The target was Gp34.63, from Okubovirus: MTKHLSNPRLTTADNLRAGELIEFRNGYKEKRGFLWRKKKVVKRSLYRVENIKKEYRSPTVRIHLEDYQTGEQRVVTLACEREMYAFVMEEY

The starting binder was a nanobody (VHH): QLQLVESGGGLVQAGGSMRLSCAASGTGLIIYNGWHRQAPGKQRELVAKIDYGIISYDDSVKGRFTISRDNTKNTVYLQMNSLKVEDTAVYYCAAIVYGPDNKTYWGQGTQVTVSS

Structure prediction before any mutation:
């Protein structure tokens, strides 16, 4: 049985939902866009959102993540308005 | 692990339309679907892709070709309209399965021939 990611939901870090998947690139910040392209392959990793914690009036949100493949847990702190794509796992 | 089978190719007159299909079977989380083509004597080139759900096209086909996916049938399509002789090529579907190495799988290819 194959699995697919849903169409991406464009959202902000503080509007992520528990159970959603997000994508980060492993250890790299690449210059994005038309002017720069890296030639080497960068592994893109999926994480399941486990919990979102936002302190009162904080400009940042703490997000508890689980690596989709390894189960390794992480906590990241992101600006609340940081745009990102969120996914849901779909099975058919 | 994953097998891809293209269908739908053939002969068509310039200005015509054709739809290619790519049926997938096997297991895994598919994070990429793409259509590539290779004309005689040329390198294989990307035509259209769905990469983590984000669709993009090569400039030469924008406005004429549409990639889509039907997850209930595990099938990816390429709708080709306003075909040109320059679109003549073997068309291949590709998929990437998420994992340690993000393995790429290819179909066998289907010939598309556009006559004037």
């Amino acid at each position: 049985m194959t699995k697919h990611l849903s169409n991406p939901r464009l959202t902000t870090a503080d509007n992520l939902r528990a159970g959603e998947l997000i994508e980060f690139r492993n250890g790299y910040k690449e210059k994005r866009g038309f002017l720069w392209r890296k030639k080497k392959v960068v592994k893109r990793s999926l994480y399941r959102v486990e919990n979102i914690k936002k302190e009162y009036r904080s400009p940042t949100v703490r997000i508890h993540l689980e690596d989709y493949q390894t189960g390794e847990q992480r906590v990241v702190t992101l600006a609340c308005e940081r745009e990102m794509y969120a996914f849901v796992m779909e099975e058919y | 692990q994953l097998q891809l089978v293209e269908s739908g190719g053939g002969l068509v007159q310039a200005g015509g339309s054709m739809r290619l299909s790519c049926a997938a079977s096997g297991t895994g989380l598919i994070i990429y679907n793409g259509w590539h083509r290779q004309a005689p004597g040329k390198q294989r080139e990307l035509v259209a892709k769905i990469d983590y759900g984000i669709i993009s096209y090569d400039d030469s086909v924008k406005g004429r070709f549409t990639i889509s996916r039907d997850n209930t049938k595990n099938t990816v399509y390429l709708q080709m309209n306003s075909l040109k002789v320059e679109d003549t090529a073997v068309y291949y579907c590709a998929a990437i399965v998420y994992g340690p190495d993000n393995k790429t799988y290819w179909g066998q290819g289907t010939q598309v021939t556009v006559s004037s």

The site took in the target's N-terminal stretch, Met1 to Pro8, and the strands and loops around it. It offered exposed backbone, nonpolar side chains such as Leu5, Leu46 and Phe87, and positive charge at Lys43 and Arg44. In the binder's CDR1, Gly26, Gly28 and Ile30 hydrogen-bonded to the N-terminal backbone, while Leu29 lay against the target's surface. Tyr52 in CDR2, Tyr98 in CDR3 and several framework residues also met the site. Residues are numbered sequentially along each chain, without an antibody numbering scheme.

All structures and outcomes were computed rather than measured, with each swap judged by how a structure prediction model rated the interface. Each candidate was built on the baseline, the best design up to that point, and compared with it.

The first candidate combined I54E in CDR2 with N102D in CDR3, and its predicted binding was stronger. Ile54 had rested against the target's Tyr85, which Glu54 only grazed. Asn102 had hardly reached the target's Arg44, whereas Asp102 formed a salt bridge with neighboring Lys43. An acid facing this basic patch was a plausible source of the gain, although the two swaps were not separated. Both entered the baseline.

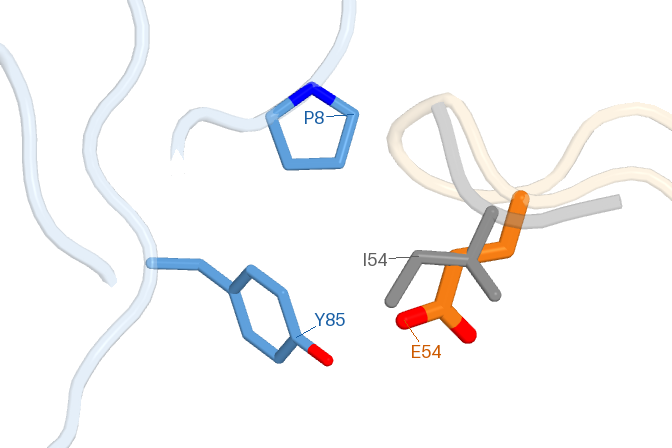
I54E beside the target's Pro8 and Tyr85, with the old side chain in gray, the new one in orange and target residues in blue. The close-ups each come from a single predicted structure, whose polar contacts are dashed; the discussion ignores those that don't recur across predictions.

Y52G with Y98K ranked far lower. The binder's Tyr52 had covered the target's Leu5, Arg44, Leu46 and Phe87. Tyr98 had lain against the target's Ser45, Leu46 and Tyr68 and hydrogen-bonded to the Leu46 backbone. With both rings gone, the model could not place the binder reliably. Glycine has no side chain to bury, and lysine brings positive charge toward a basic region, so either swap could have done the damage.

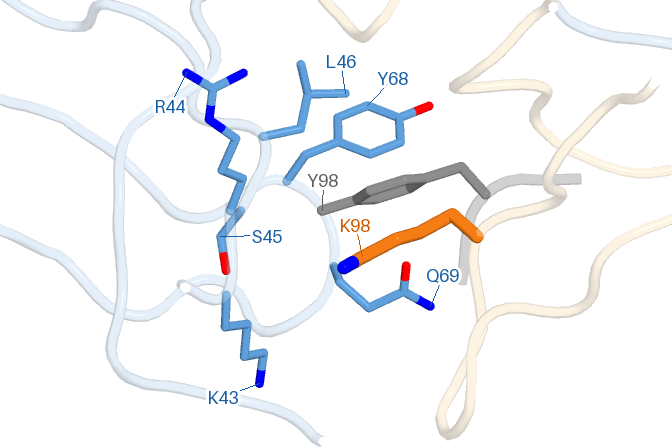
Y98K with the target's Lys43 to Leu46, Tyr68 and Gln69.

G53D, in CDR2, weakened predicted binding. Gly53 had sat at the fringe of the target's Asn7 and Pro8. Aspartate made fuller contact with Pro8, but the binder lost contacts elsewhere: Ile31 with the target's Leu5, Arg69 with His4, and the hydrogen bond from Asn71 to Glu90. Making room for a side chain may have shifted the binder, so that a local gain came at a wider cost.

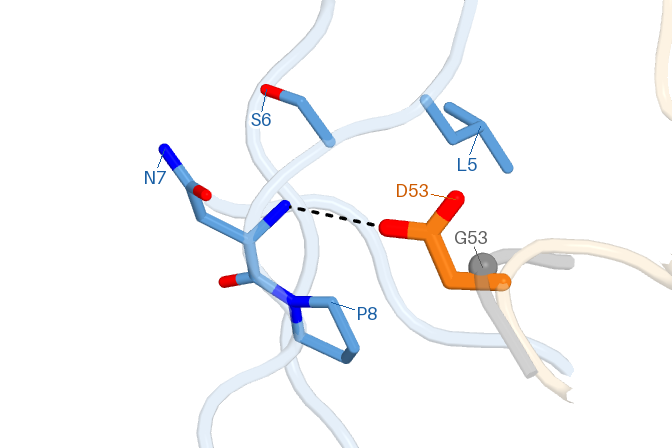
G53D beside the target's Leu5 to Pro8.

A candidate carrying L29D and Y98L was much less likely to bind, by the model. The binder's Leu29 had nestled among the target's Lys3, His4, Leu5, Tyr68 and Met89, where a charged group would probably be costly to bury. Leucine at binder position 98 remained hydrophobic but lacked tyrosine's ring and hydroxyl. No dependable arrangement of the complex emerged, and the loss could not be assigned to one swap.

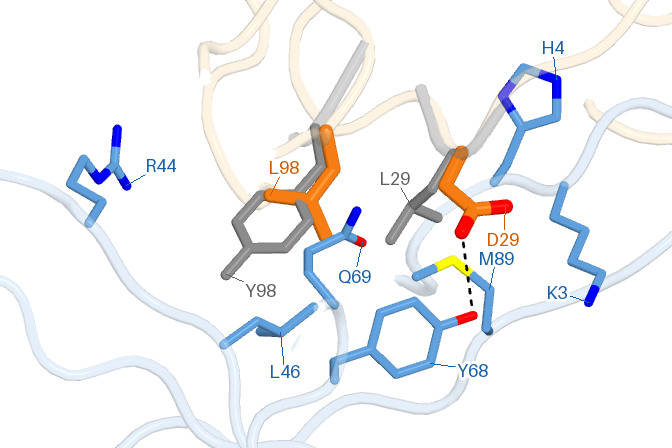
L29D and Y98L among the target's Lys3, His4, Leu46, Tyr68 and Met89.

Pairing D51E with Y98N was predicted to destabilize the complex severely. Asp51, in CDR2, had formed a salt bridge with the target's Arg44. Glutamate kept the charge on a longer arm, while asparagine offered much less surface than Tyr98 had laid against the target's Leu46 and Tyr68. The second swap was chemically the more drastic, but the binder's placement became too uncertain to show what either residue did.

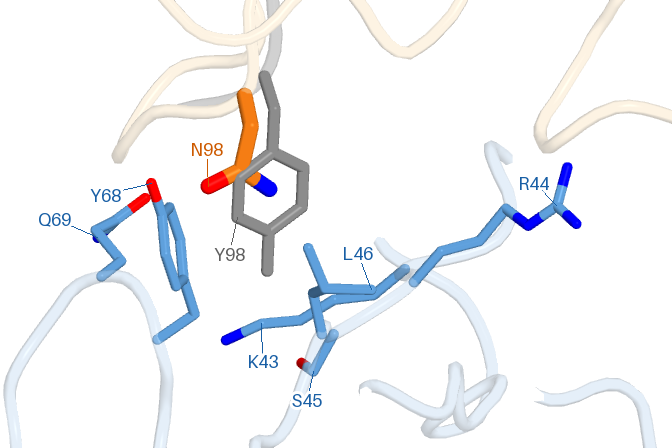
Y98N with the target's Lys43 to Leu46, Tyr68 and Gln69.

N33Y, in CDR1, ranked higher. Asn33 had scarcely reached the target's His4, but tyrosine both lay against it and hydrogen-bonded to it. Some nearby contacts were traded for others, including new hydrogen bonds from the binder's Gly26 to the target's Thr2 and from Arg69 to the target's Asn7. A long aromatic side chain with a polar tip seemed well suited to histidine, itself both aromatic and polar. Tyr33 joined the baseline.

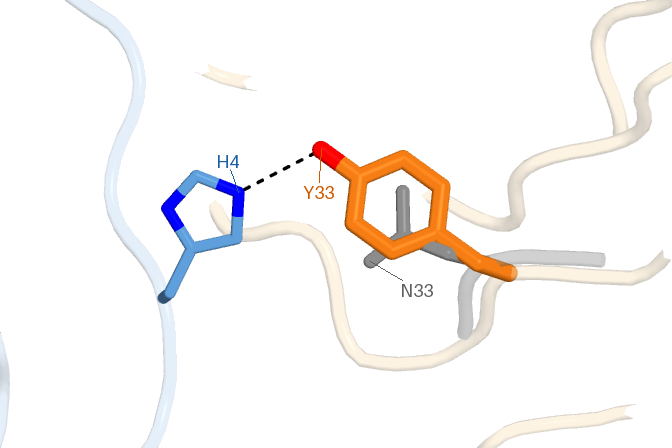
N33Y beside the target's His4.

Predicted binding was weaker with Y33F and D102L together. Phe33 kept the contact with the target's His4 but had no hydroxyl for the hydrogen bond. Leu102 leaned on the target's Arg44 and gave up the salt bridge to Lys43. Each swap thus removed a polar interaction, and either could have mattered. A new salt bridge between the binder's Glu54 and the target's Arg25 did not make up the difference.

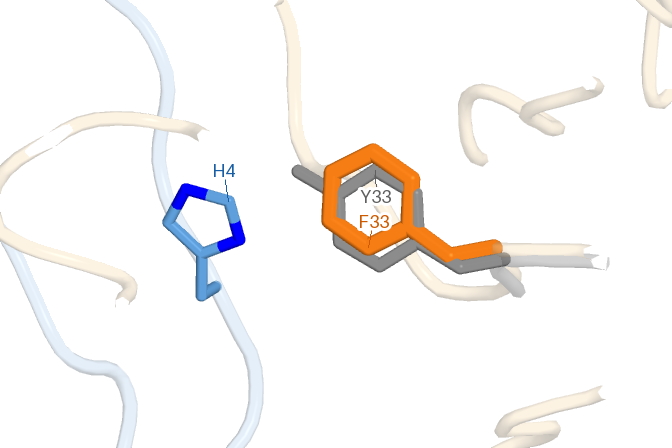
Y33F beside the target's His4.

G99R, in CDR3, left the ranking essentially unchanged. Gly99 had used its backbone to hydrogen-bond with the target's Lys43. Arginine made hydrogen bonds to the target's Ser45, Gln69 and the Arg44 backbone, but it also put a positive charge close to Lys43, and the binder's Tyr98 lost contact with Ser45. The gains and costs may have canceled, and the baseline kept glycine.

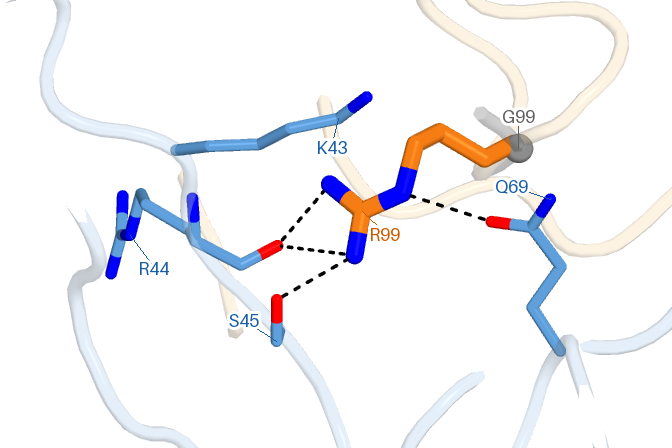
G99R with the target's Lys43, Arg44, Ser45 and Gln69.

With G53Q, predicted binding fell sharply. Where glycine had skimmed the target's Asn7 and Pro8, glutamine found no lasting partner. The binder's Ile31 again lost the target's Leu5, and Arg69 lost its hydrogen bond to that residue's backbone. Both a charged and a neutral side chain had now fared poorly here, suggesting that CDR2 depended on glycine's small size or backbone freedom.

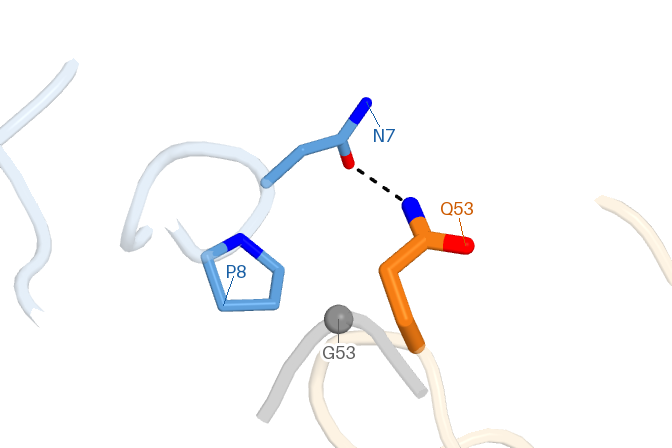
G53Q beside the target's Asn7 and Pro8.

The combination of L29Y and G99Q ranked far below the baseline. The model no longer settled on a bound arrangement, so no new contacts could be read. Tyrosine may have been too large for Leu29's place between the target's N-terminal strand, Tyr68 and Met89. Binder position 99 had tolerated arginine, which cast more suspicion on L29Y without clearing the glutamine.

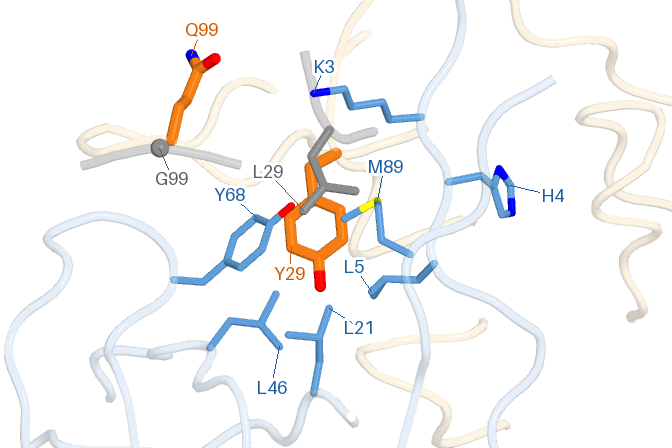
L29Y and G99Q with the target's Lys3 to Leu5, Leu46, Tyr68 and Met89.

L29D with G99L made the nanobody less likely to bind, by the model. Asp29 still touched the target's Lys3, Tyr68 and Met89 and gained a hydrogen bond to Tyr68, but it lacked leucine's contacts with His4 and Leu5. Leu99 only brushed the target's Gln69, and the backbone hydrogen bond to Lys43 disappeared. Either loss could have contributed. The drop was milder than for L29D with Y98L, hinting that Tyr98 had mattered there, though the baselines differed.

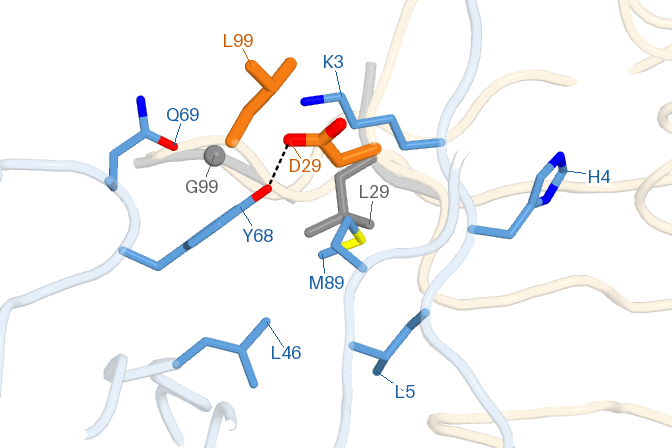
L29D and G99L with the target's Lys3 to Leu5, Tyr68, Gln69 and Met89.

Y33S was predicted to destabilize the complex. Serine retained a hydroxyl but made no consistent contact with the target, and the hydrogen bonds to the target's Thr2 and Asn7 that had arrived with Tyr33 vanished. A hydroxyl alone was apparently not enough without the ring to carry it out to the target's His4.

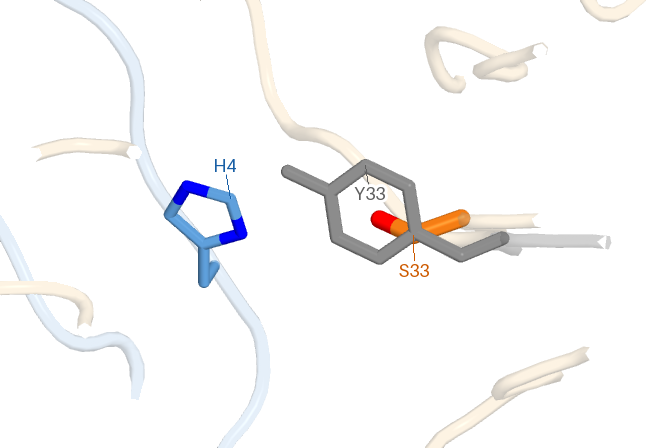
Y33S beside the target's His4.

D101S made little difference to predicted binding. Neither aspartate nor serine at this CDR3 position engaged the target persistently, which fit the neutral result. Asp101 stayed in the baseline.

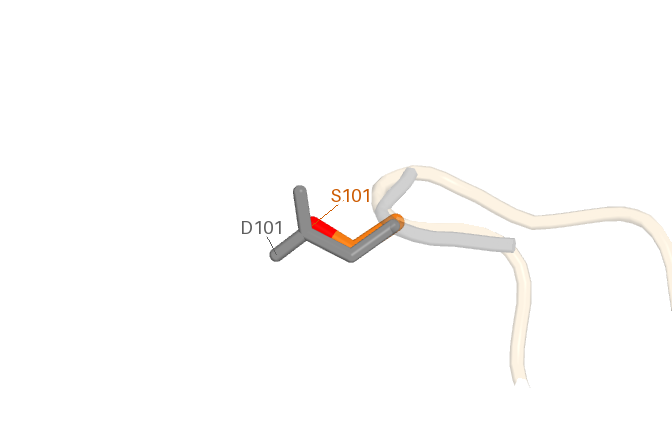
D101S, with no target residue close enough to be drawn.

The E54M candidate ranked about level with the baseline. Methionine settled against the target's Pro8 and Tyr85, which glutamate had only skirted, while contacts around the target's Thr2 were reshuffled. Extra nonpolar contact at this edge of the site seemed to be worth little, and Glu54 was retained.

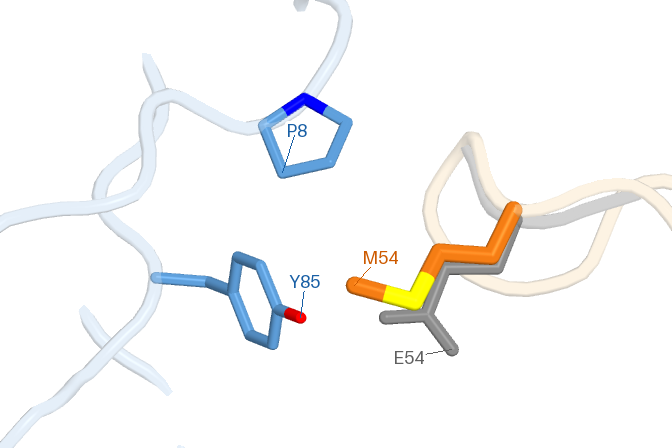
E54M beside the target's Pro8 and Tyr85.

L29W greatly weakened predicted binding. Leucine had fitted among the target's Lys3, His4, Leu5, Tyr68 and Met89, but with tryptophan the model found no convincing placement for the binder. Because this swap came alone, it showed that hydrophobic character was not sufficient at position 29. The double ring probably exceeded the available space.

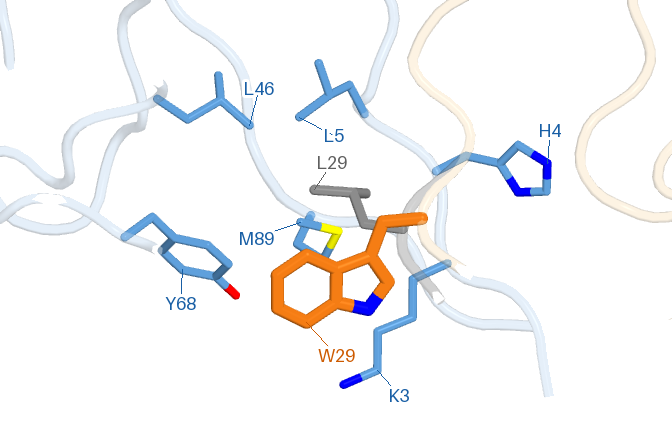
L29W among the target's Lys3 to Leu5, Leu46, Tyr68 and Met89.

By the model, Y98Q made binding much less likely. Glutamine had only glancing contact with the target's Tyr68 and Gln69, replacing neither tyrosine's broad packing nor its hydrogen bond to the Leu46 backbone. Other binder loops also suffered, as Ile31 lost the target's Leu5 and Tyr52 lost Phe87. This single swap marked Tyr98 as a likely anchor, consistent with the large losses in every pair that had replaced it.

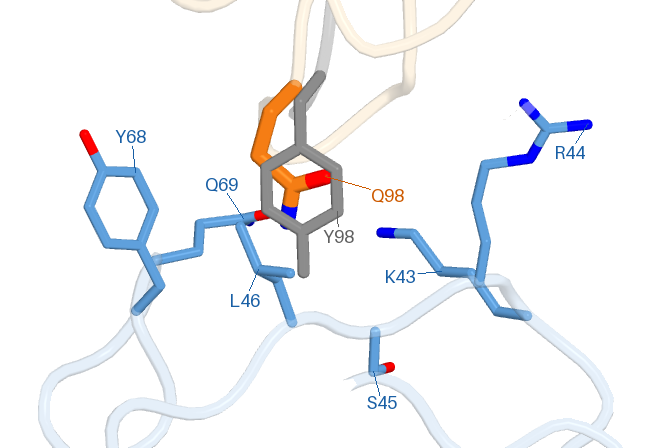
Y98Q with the target's Lys43 to Leu46, Tyr68 and Gln69.

K103P, in CDR3, was predicted to stabilize the complex. Neither lysine nor proline held a contact with the target, but nearby binder residues gained some: Asp102 formed a salt bridge with the target's Lys29, and Tyr98 reached the target's Lys43. Proline restricts the backbone and may have held the loop in a favorable shape. Removing a positive charge near a basic surface could also have helped. The swap was kept.

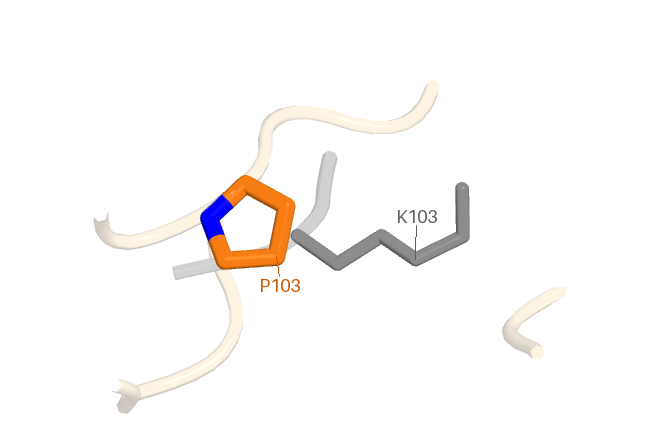
K103P, with no target residue close enough to be drawn.

That candidate was the best overall. It carried N33Y, I54E, N102D and K103P, ranked far above the starting nanobody, and had a confidently predicted interface.

Its sequence was: QLQLVESGGGLVQAGGSMRLSCAASGTGLIIYYGWHRQAPGKQRELVAKIDYGEISYDDSVKGRFTISRDNTKNTVYLQMNSLKVEDTAVYYCAAIVYGPDDPTYWGQGTQVTVSS

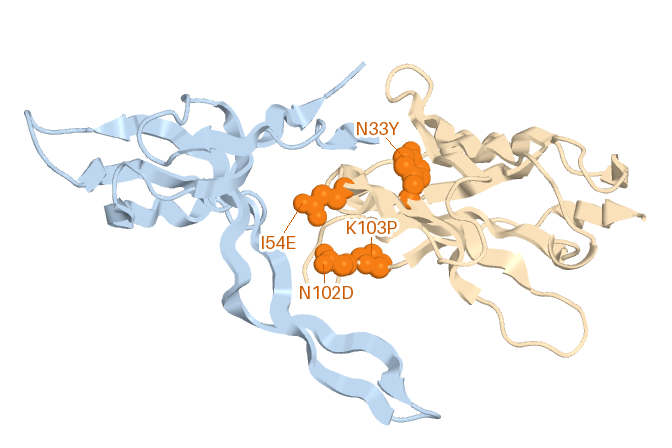
The whole final complex, with the target in pale blue, the binder in pale orange and the side chains that differ from the start as orange spheres.

Taken together, the predictions favored a binder whose CDR1 backbone paired with the target's N-terminal strand, supported by a medium-sized aliphatic side chain at position 29, here leucine. They favored tyrosine at binder position 33, to pack and hydrogen-bond with the target's His4, and at position 98, to cover the target's Leu46 and Tyr68 and bond to the Leu46 backbone. The binder's Tyr52 spanned the nonpolar patch around the target's Leu5 and Phe87, though its contribution was never isolated. In CDR3, the preferred design placed an acid at position 102 against the target's Lys29 and Lys43, followed by proline.

Binder positions 54, 99 and 101 each tolerated a single swap without benefit, even where it added contacts. The changes to avoid, by the model, were replacing Tyr98, giving Gly53 a side chain, shrinking Tyr33 to serine and putting a bulky ring at position 29. On the less direct evidence of paired swaps, the predictions also disfavored an acid at position 29 and the loss of the polar groups at positions 33 and 102.